Nanobody variants against the rod shape-determining protein MreB

The surface this nanobody covered on MreB from Comamonadaceae centred on a short, largely hydrophobic strand. Helices and loops flanked it, mixing nonpolar patches with charged side chains. All structures and binding effects described here came from a computer model, and none was measured.

Target sequence: MLKLLAFVSPTFYLRLSPERLTIRNVRTGAFISEVPEIAILRGAKKPQILGVGAEASLHRATPSVEVINPFSHPRTMVGDFIAGEQVVKAFIRKLTGSGWLATTPRVVFHPLGDPAGGFTQVEIRAFREMVLGAGASDVLMWQGPELTDEQVSSNKLPATGRLLD

Starting nanobody: EVQLLESGGGEVQPGGSLRLSCAASGFTLSNYGMSWYRQAPGKQREWVSTILVDNRILYAESVKGRFTISRDNAKNTLYLQMSSLRAEDTAVYYCATVFRVSEDANGPPYDYWGQGTLVTVKP

The predicted pose of the binder on its target:
Amino acid sequence: MLKLLAFVSPTFYLRLSPERLTIRNVRTGAFISEVPEIAILRGAKKPQILGVGAEASLHRATPSVEVINPFSHPRTMVGDFIAGEQVVKAFIRKLTGSGWLATTPRVVFHPLGDPAGGFTQVEIRAFREMVLGAGASDVLMWQGPELTDEQVSSNKLPATGRLLD
Amino acid sequence: EVQLLESGGGEVQPGGSLRLSCAASGFTLSNYGMSWYRQAPGKQREWVSTILVDNRILYAESVKGRFTISRDNAKNTLYLQMSSLRAEDTAVYYCATVFRVSEDANGPPYDYWGQGTLVTVKP
Repeated sequence: MLKLLAFVSPTFYLRLSPERLTIRNVRTGAFISEVPEIAILRGAKKPQILGVGAEASLHRATPSVEVINPFSHPRTMVGDFIAGEQVVKAFIRKLTGSGWLATTPRVVFHPLGDPAGGFTQVEIRAFREMVLGAGASDVLMWQGPELTDEQVSSNKLPATGRLLD
Repeated sequence: EVQLLESGGGEVQPGGSLRLSCAASGFTLSNYGMSWYRQAPGKQREWVSTILVDNRILYAESVKGRFTISRDNAKNTLYLQMSSLRAEDTAVYYCATVFRVSEDANGPPYDYWGQGTLVTVKP
């Protein structure tokens, strides 16, 4: 019985807007909240990432480096899927720290905003695939008011919002 | 455990030289890009130099020609050779890993930083 407790996956509440990405471990209360920017060296076969989140801004004047926000496109929140996945992956890694022993987290993903006509099915699929590719074991996608830690951990979600998929 | 430990800071006259070291433990430093940053009192932290895994080297314009980044794989150590030092180079200097776009789960956490070493250039 105690060995199963050592393998319980953490649950993260992830809130995304173009201006801010917040990731929170709802059991411990640990969290990171930073601008979802990424500093990428151009021209490499694989991207060379010099910083993610607040640290990305340190590279605005770095030669051959582009600082982008993959979630800032005016027509779709996930404007650059590959870069967006790397931002989310880095935030997950920042929150889990060193040590690779950790189980992969279950994520409640909350894209902020209320686009006219709702999020498209293409956007909803992109959100799911991005968060899974970033290292989540499972994703529930929420649209509505901000959730409490208890609501996230218990799956007792309020009727004032809805699951997207 | 993963650790980065900076050393070699101290006081120096204008025009002088210092060599900073960043000793890595718990991972193989040459498998990662590495950077130096600095933070002067009351200022934002700023990027100084980067050496990439493929050995491409980048410098901030303010230090180009005066600072040299290098590493010694046998000692698992990153260096910053600073020369022609000026008062505006006074800062705490940090080494850090850069992100590796890879599937390597055994490396340091993304954005891992050392504790810093103080460089003071006398007026």

Residues are numbered sequentially along each chain, without an antibody numbering scheme. At the start, the binder's third complementarity-determining region (CDR3) lay across target Ile49 to Val52 and the helix bearing Ala90, Arg93 and Lys94. Binder framework residues Tyr37, Trp47 and Trp113 covered the target from Glu55 to Pro63. Each variant was built on, and compared with, the best design so far, called the working design.

1. The CDR3 mutation p.Phe99Leu ranked lower than the starting design. The phenylalanine had rested against target Ile49, Gly51, Val52 and Ala90, spanning strand and helix. Leucine is also hydrophobic, but may have been too small to replace the ring. The variant could not be placed reliably on the target, so its contacts were unknown.

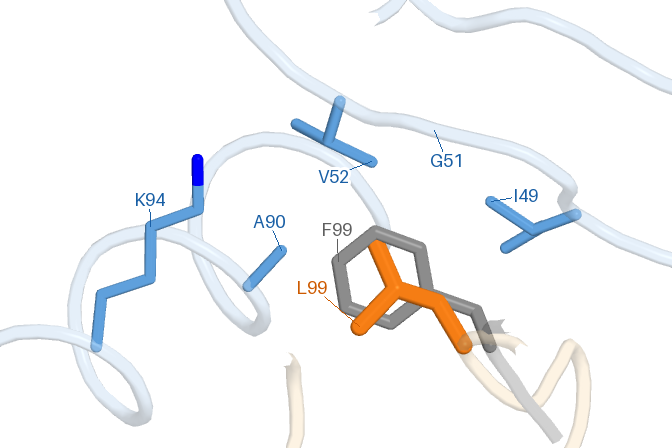
Close-up of p.Phe99Leu, with the old side chain gray, the new one orange, and target Ile49, Gly51, Val52, Ala90 and Lys94 blue. Throughout, dashed lines are the polar contacts of just the one model drawn; the text counts only contacts that most of the models share.

2. Pairing p.Phe99Leu with p.Val101Ser, also in CDR3, was expected to hurt. Both original side chains had touched target Ile49, and a small, polar serine offers little to such a nonpolar neighbour. No dependable binding geometry emerged. Since p.Phe99Leu was already unfavorable alone, the serine's share was unclear.

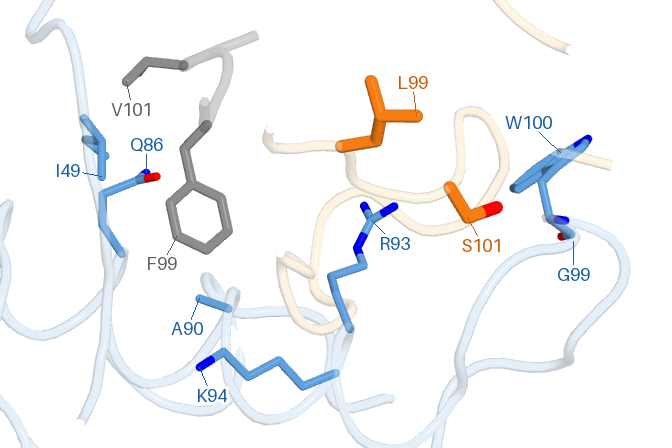
The p.Phe99Leu and p.Val101Ser variant laid onto the earlier pose, with target residues including Ile49, Gln86 and Ala90.

3. With p.Leu58Lys in CDR2 and p.Tyr110Met in CDR3, the modelled interface deteriorated. Binder Leu58 had leaned on target Leu41, and binder Tyr110 on target Ala90 and Arg93. Either a charge beside a hydrophobic residue or the loss of a ring could have been responsible, but the new arrangement was too uncertain to tell.

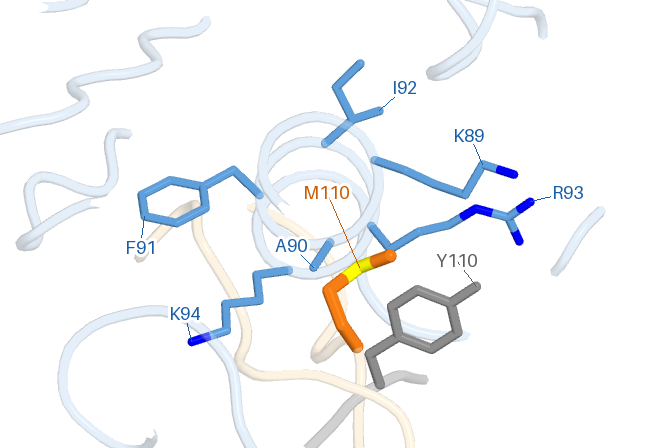
Mutation p.Tyr110Met superimposed on the earlier pose, beside target Lys89 to Lys94.

4. The combination of p.Arg56Met in CDR2 and p.Pro109Ser in CDR3 was computed to be unfavorable. The arginine had only grazed target Leu41 and Gln48, whereas the proline had sat against target Gly97 and Ser98. Proline restricts the backbone, so serine may have loosened CDR3, although there was no trustworthy structure to check this against.

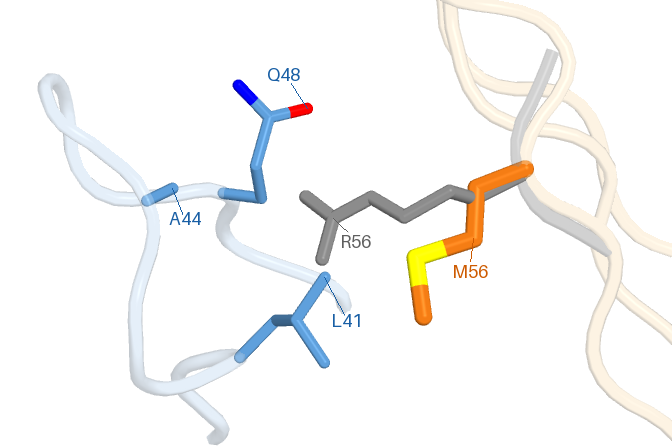
Mutation p.Arg56Met laid onto the earlier pose, with target Leu41, Ala44 and Gln48.

5. A variant carrying p.Asn106Arg and p.Asp111Glu, both in CDR3, ranked lower. Binder Asn106 had made marginal contact with target Trp100. Binder Asp111 had formed a salt bridge to target Lys94 while lying near the like charge of target Glu55. The longer glutamate may have fitted poorly there, but the pose was unresolved and the arginine could equally have been the cause.

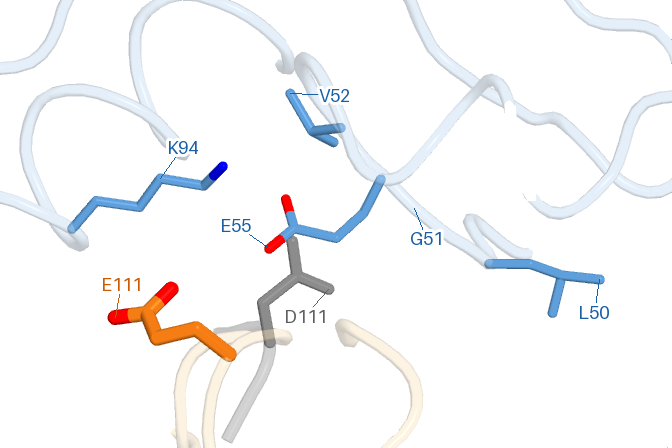
Mutation p.Asp111Glu with target Leu50, Gly51, Val52, Glu55 and Lys94.

6. Together, the CDR3 mutations p.Phe99Met and p.Asn106Leu were expected to hurt. The model could not settle on a placement for this variant. The asparagine had scarcely reached the target, so the likelier cost was trading a flat ring near target Ile49 and Ala90 for a flexible chain. The starting sequence remained the working design.

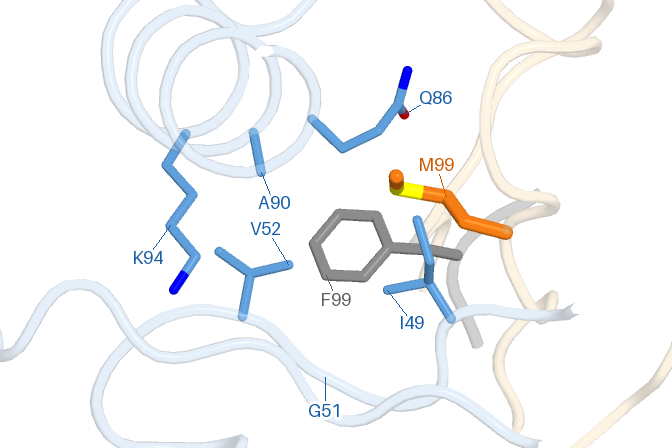
Mutation p.Phe99Met among target residues including Ile49, Val52 and Ala90.

7. On its own, p.Ser102Asp in CDR3 ranked higher. Serine had no consistent target partner, and aspartate only brushed target Gln86. The binder shifted, and its Phe99 lost packing against target Val52 and Ala90. These contacts did not explain the gain. The variant became the working design.

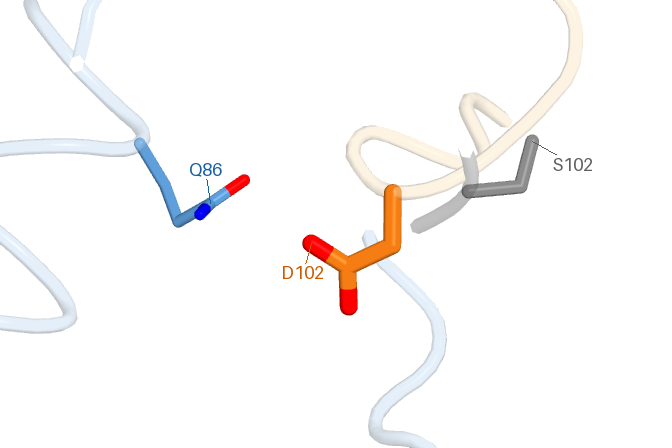
Mutation p.Ser102Asp beside target Gln86.

8. When p.Ala105Ser and p.Tyr110Pro were added in CDR3, the modelled interface improved greatly. Binder residue 105 kept its backbone hydrogen bond to target Arg93. In the shifted pose, binder Tyr110 had contacted target Ile49, Val52 and Ala90; proline instead lay along the helix, against Ala90, Arg93 and Lys94. Binder Phe99 regained target Ala90, and binder Asp111 hydrogen-bonded to the backbone of target Val52. Proline plausibly stiffened the loop while fitting the nonpolar stems of the basic side chains, though neither mutation was tested alone. Both were carried forward.

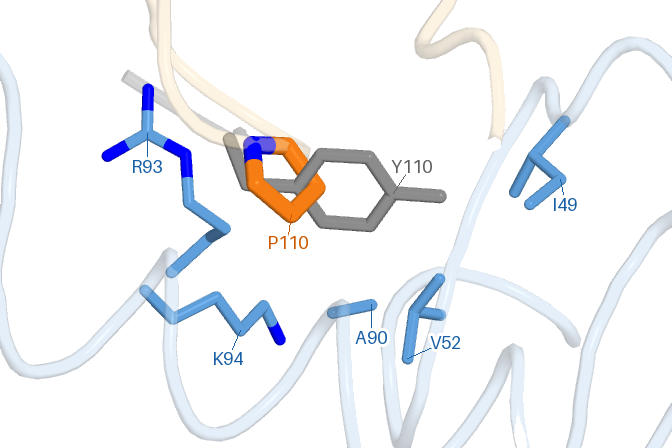
Mutation p.Tyr110Pro with target Ile49, Val52, Ala90, Arg93 and Lys94.

9. The single CDR3 mutation p.Gly107Val was computed to be strongly unfavorable. The glycine backbone had hydrogen-bonded to target Arg93, which valine hardly reached. Binder Pro110 also came away from target Ala90 and Arg93, and binder Asp111 lost its bond to target Val52. Glycine permits backbone angles that a branched residue resists, so valine probably distorted the turn.

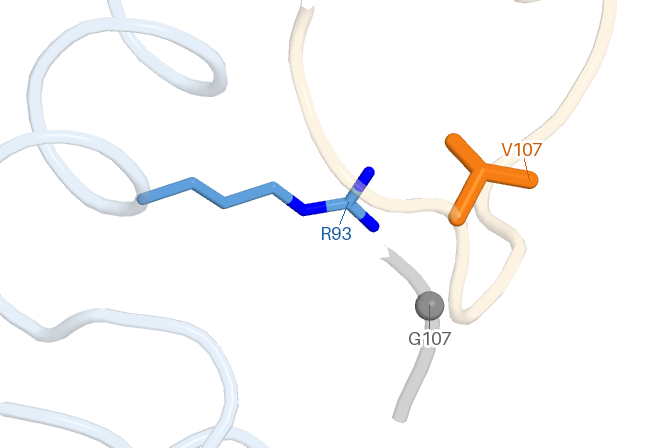
Mutation p.Gly107Val next to target Arg93.

10. At the same position, p.Gly107Gln ranked far lower. Glutamine preserved the backbone bond to target Arg93, yet binder Pro110 lost target Ala90, and binder Tyr37 and Asp111 lost their bonds to the target backbone at Leu50 and Val52. Keeping the local bond was therefore not enough, which suggested that the loop needed glycine's flexibility or small size.

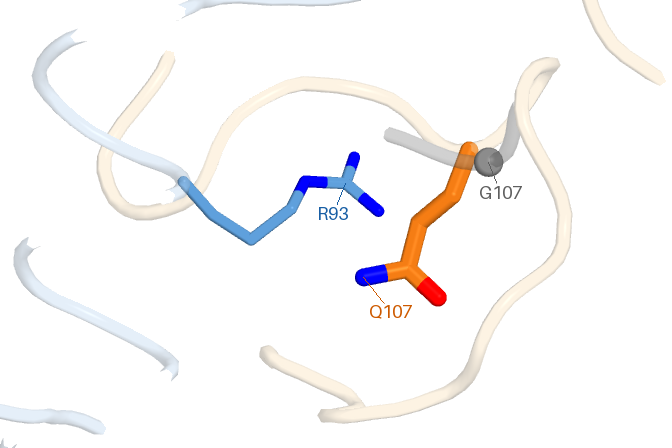
Mutation p.Gly107Gln next to target Arg93.

11. Introducing p.Arg56Trp in CDR2 with p.Phe99Val in CDR3 was expected to hurt. Tryptophan settled against target Gly43, in a loop the arginine had only skimmed. Valine retained the backbone bond and packing with target Ile49 but lost phenylalanine's reach to target Lys89, Ala90 and Arg93. Binder Pro109 and Pro110 also shed contacts. Gains near the strand apparently failed to offset losses along the helix.

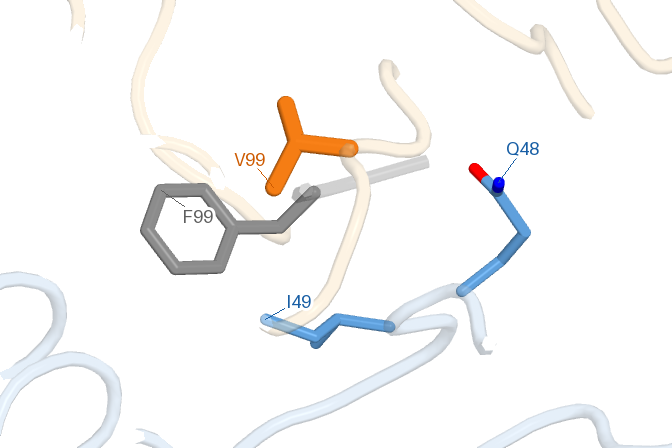
Mutation p.Phe99Val with target Gln48 and Ile49, the old binder laid onto the new pose.

12. After p.Asp102Ile in CDR3, the modelled interface deteriorated sharply. In the working design, aspartate had lightly touched target Lys46; isoleucine made similarly faint contact with target Arg93. Binder Tyr37 and Asp111 lost their bonds to the target backbone, and binder Phe99 left target Arg93. Direct contacts explained little, but this peripheral position may have preferred an acidic, well-hydrated side chain.

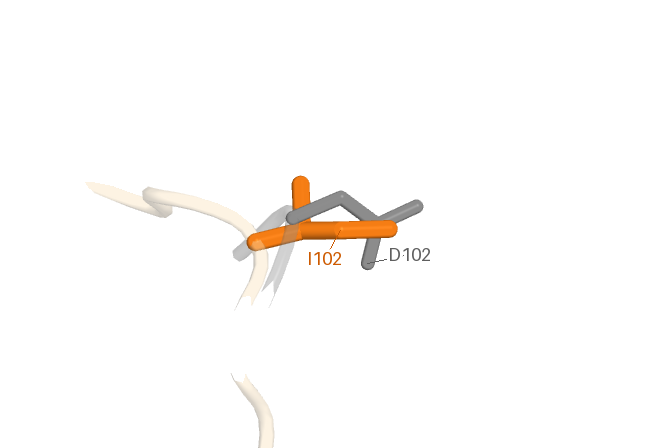
Mutation p.Asp102Ile, the old binder laid onto the new pose, with no target residue near enough to draw.

13. The adjacent CDR3 mutations p.Pro110Asp and p.Asp111Gly ranked far lower. The new aspartate formed a salt bridge with target Arg93, replacing proline's packing on target Ala90, Arg93 and Lys94. Glycine gave up the salt bridge to target Lys94 and the bond to target Val52. Binder Trp113 gained a hydrogen bond to target Glu55, while binder Tyr37 lost its bond to target Leu50. The new charge pair seemed a poor substitute for what was removed.

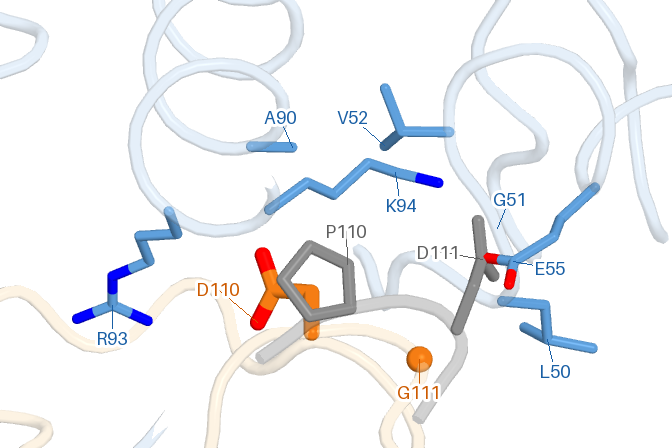
Mutations p.Pro110Asp and p.Asp111Gly with target residues including Val52, Glu55, Ala90, Arg93 and Lys94.

14. Combining p.Leu58Trp in CDR2 with p.Gly107Met in CDR3 was computed to be highly unfavorable. Binder Leu58 had been just within reach of target Leu41 and Pro63, and binder Gly107 had bonded to target Arg93. No credible complex was obtained. The other replacements of Gly107 suggested that losing it was sufficient, leaving the tryptophan's effect unknown.

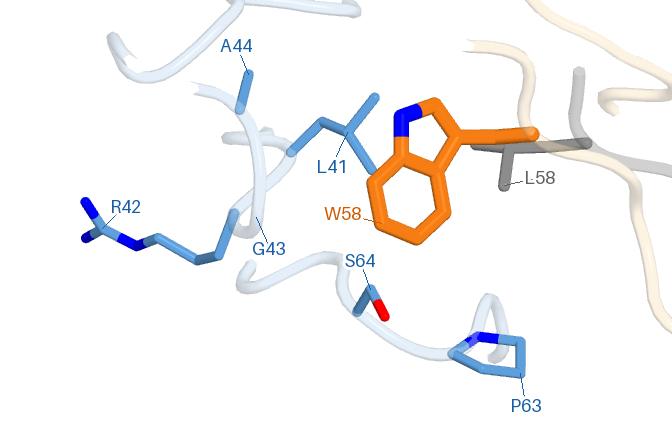
Mutation p.Leu58Trp with target Leu41 to Ala44, Pro63 and Ser64.

15. The CDR3 pair p.Arg100Ser and p.Asp111Gly ranked far higher. Arginine had merely grazed target Pro47, whereas serine hydrogen-bonded to target Gln48, and binder Val101 gained a backbone-to-backbone bond with target Pro47. Glycine again surrendered the salt bridge to target Lys94, and binder Trp113 again bonded to target Glu55. Binder Leu52 gained packing on target Gln48, although binder Phe99 lost packing on target Ile49, Ala90 and Arg93. Smaller residues may have let CDR3 align better with the strand while removing an acid near target Glu55. Neither mutation was isolated, but glycine's presence here pointed to p.Pro110Asp as the likelier liability in variant 13. Both mutations entered the working design.

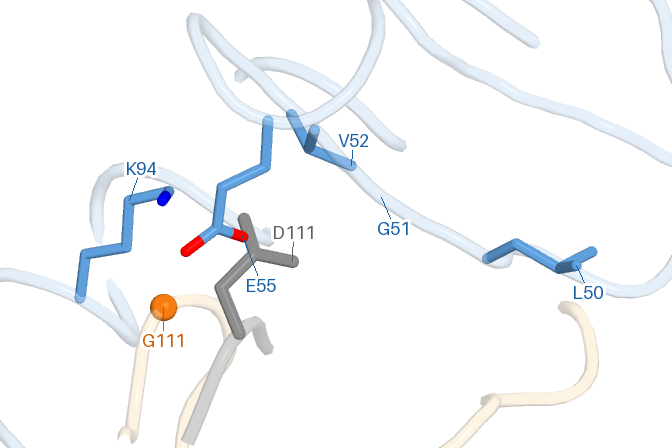
Mutation p.Asp111Gly with target Leu50, Gly51, Val52, Glu55 and Lys94.

16. Adding p.Val98Thr and p.Pro109Arg in CDR3 was expected to hurt considerably. Threonine, similar in shape to valine, still rested on target Leu50. Arginine contacted target Lys94 and Gly97, where proline had covered Arg93, Gly97 and Ser98. Binder Tyr37 and Val101 lost their bonds to the target backbone. As in variant 4, removing the proline may have loosened the loop, though a polar threonine against leucine could also have contributed.

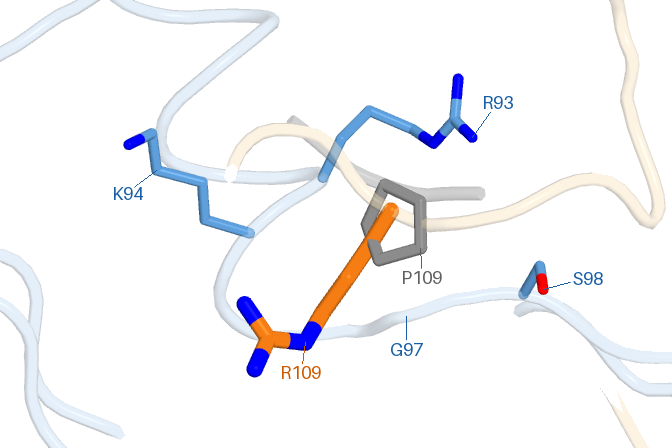
Mutation p.Pro109Arg with target Arg93, Lys94, Gly97 and Ser98.

17. With p.Leu52Trp in CDR2 and p.Gly111Trp in CDR3, the modelled interface deteriorated markedly. Binder Trp52 added target Leu41 and Leu50 to leucine's contact with Gln48. Where glycine had made little contact, binder Trp111 bonded to the backbone of target Leu50 and spread over Leu50 to Val52, Glu55 and Lys94. However, binder Val98 lost target Leu50, and binder Phe99 lost its backbone bond to target Ile49. The bulky rings appeared to gain their contacts at the expense of the strand pairing.

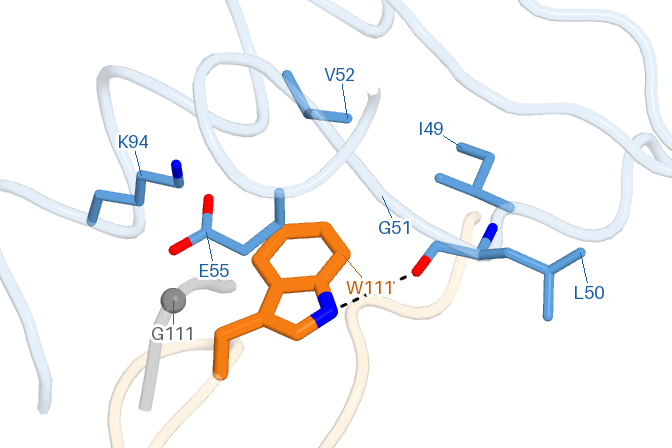
Mutation p.Gly111Trp with target Ile49 to Val52, Glu55 and Lys94.

The best design overall was variant 15, which carried p.Arg100Ser, p.Ser102Asp, p.Ala105Ser, p.Tyr110Pro and p.Asp111Gly. It ranked far higher than the start, and its interface was predicted with confidence.

Final nanobody: EVQLLESGGGEVQPGGSLRLSCAASGFTLSNYGMSWYRQAPGKQREWVSTILVDNRILYAESVKGRFTISRDNAKNTLYLQMSSLRAEDTAVYYCATVFSVDEDSNGPPPGYWGQGTLVTVKP

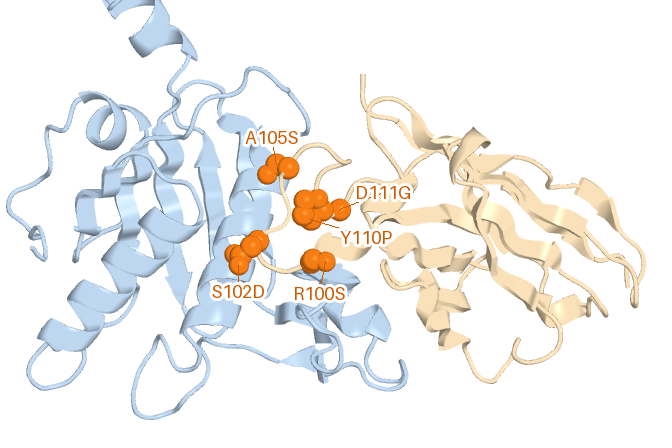
The whole final complex, with the target pale blue, the binder pale orange and the side chains that differ from the start as orange spheres.

The predictions favored a binder whose CDR3 engaged both the target strand and the neighbouring helix. At the strand, binder Phe99 and Val101 made backbone bonds to target Ile49 and Pro47, a small polar Ser100 bonded to target Gln48, and nonpolar Val98 covered target Leu50. Every variant that replaced the aromatic Phe99 ranked lower, although its packing did not persist in the final model. At the helix, the preferred loop had glycine at 107 and prolines at 108 to 110, offering backbone bonds to target Arg93 and compact packing from Ala90 to Ser98. The binder's aromatic framework residues Tyr37, Trp47 and Trp113, never varied, covered the target from Glu55 to Pro63.

The models also favored aspartate at binder position 102, and glycine at 111 when paired with Ser100. They argued against any side chain at 107, isoleucine at 102, combinations that replaced Pro109 or Pro110 with polar or charged residues, and paired tryptophans at 52 and 111. On this surface, an added salt bridge or a broader contact was not expected to help when it came at the cost of loop shape and backbone hydrogen bonds.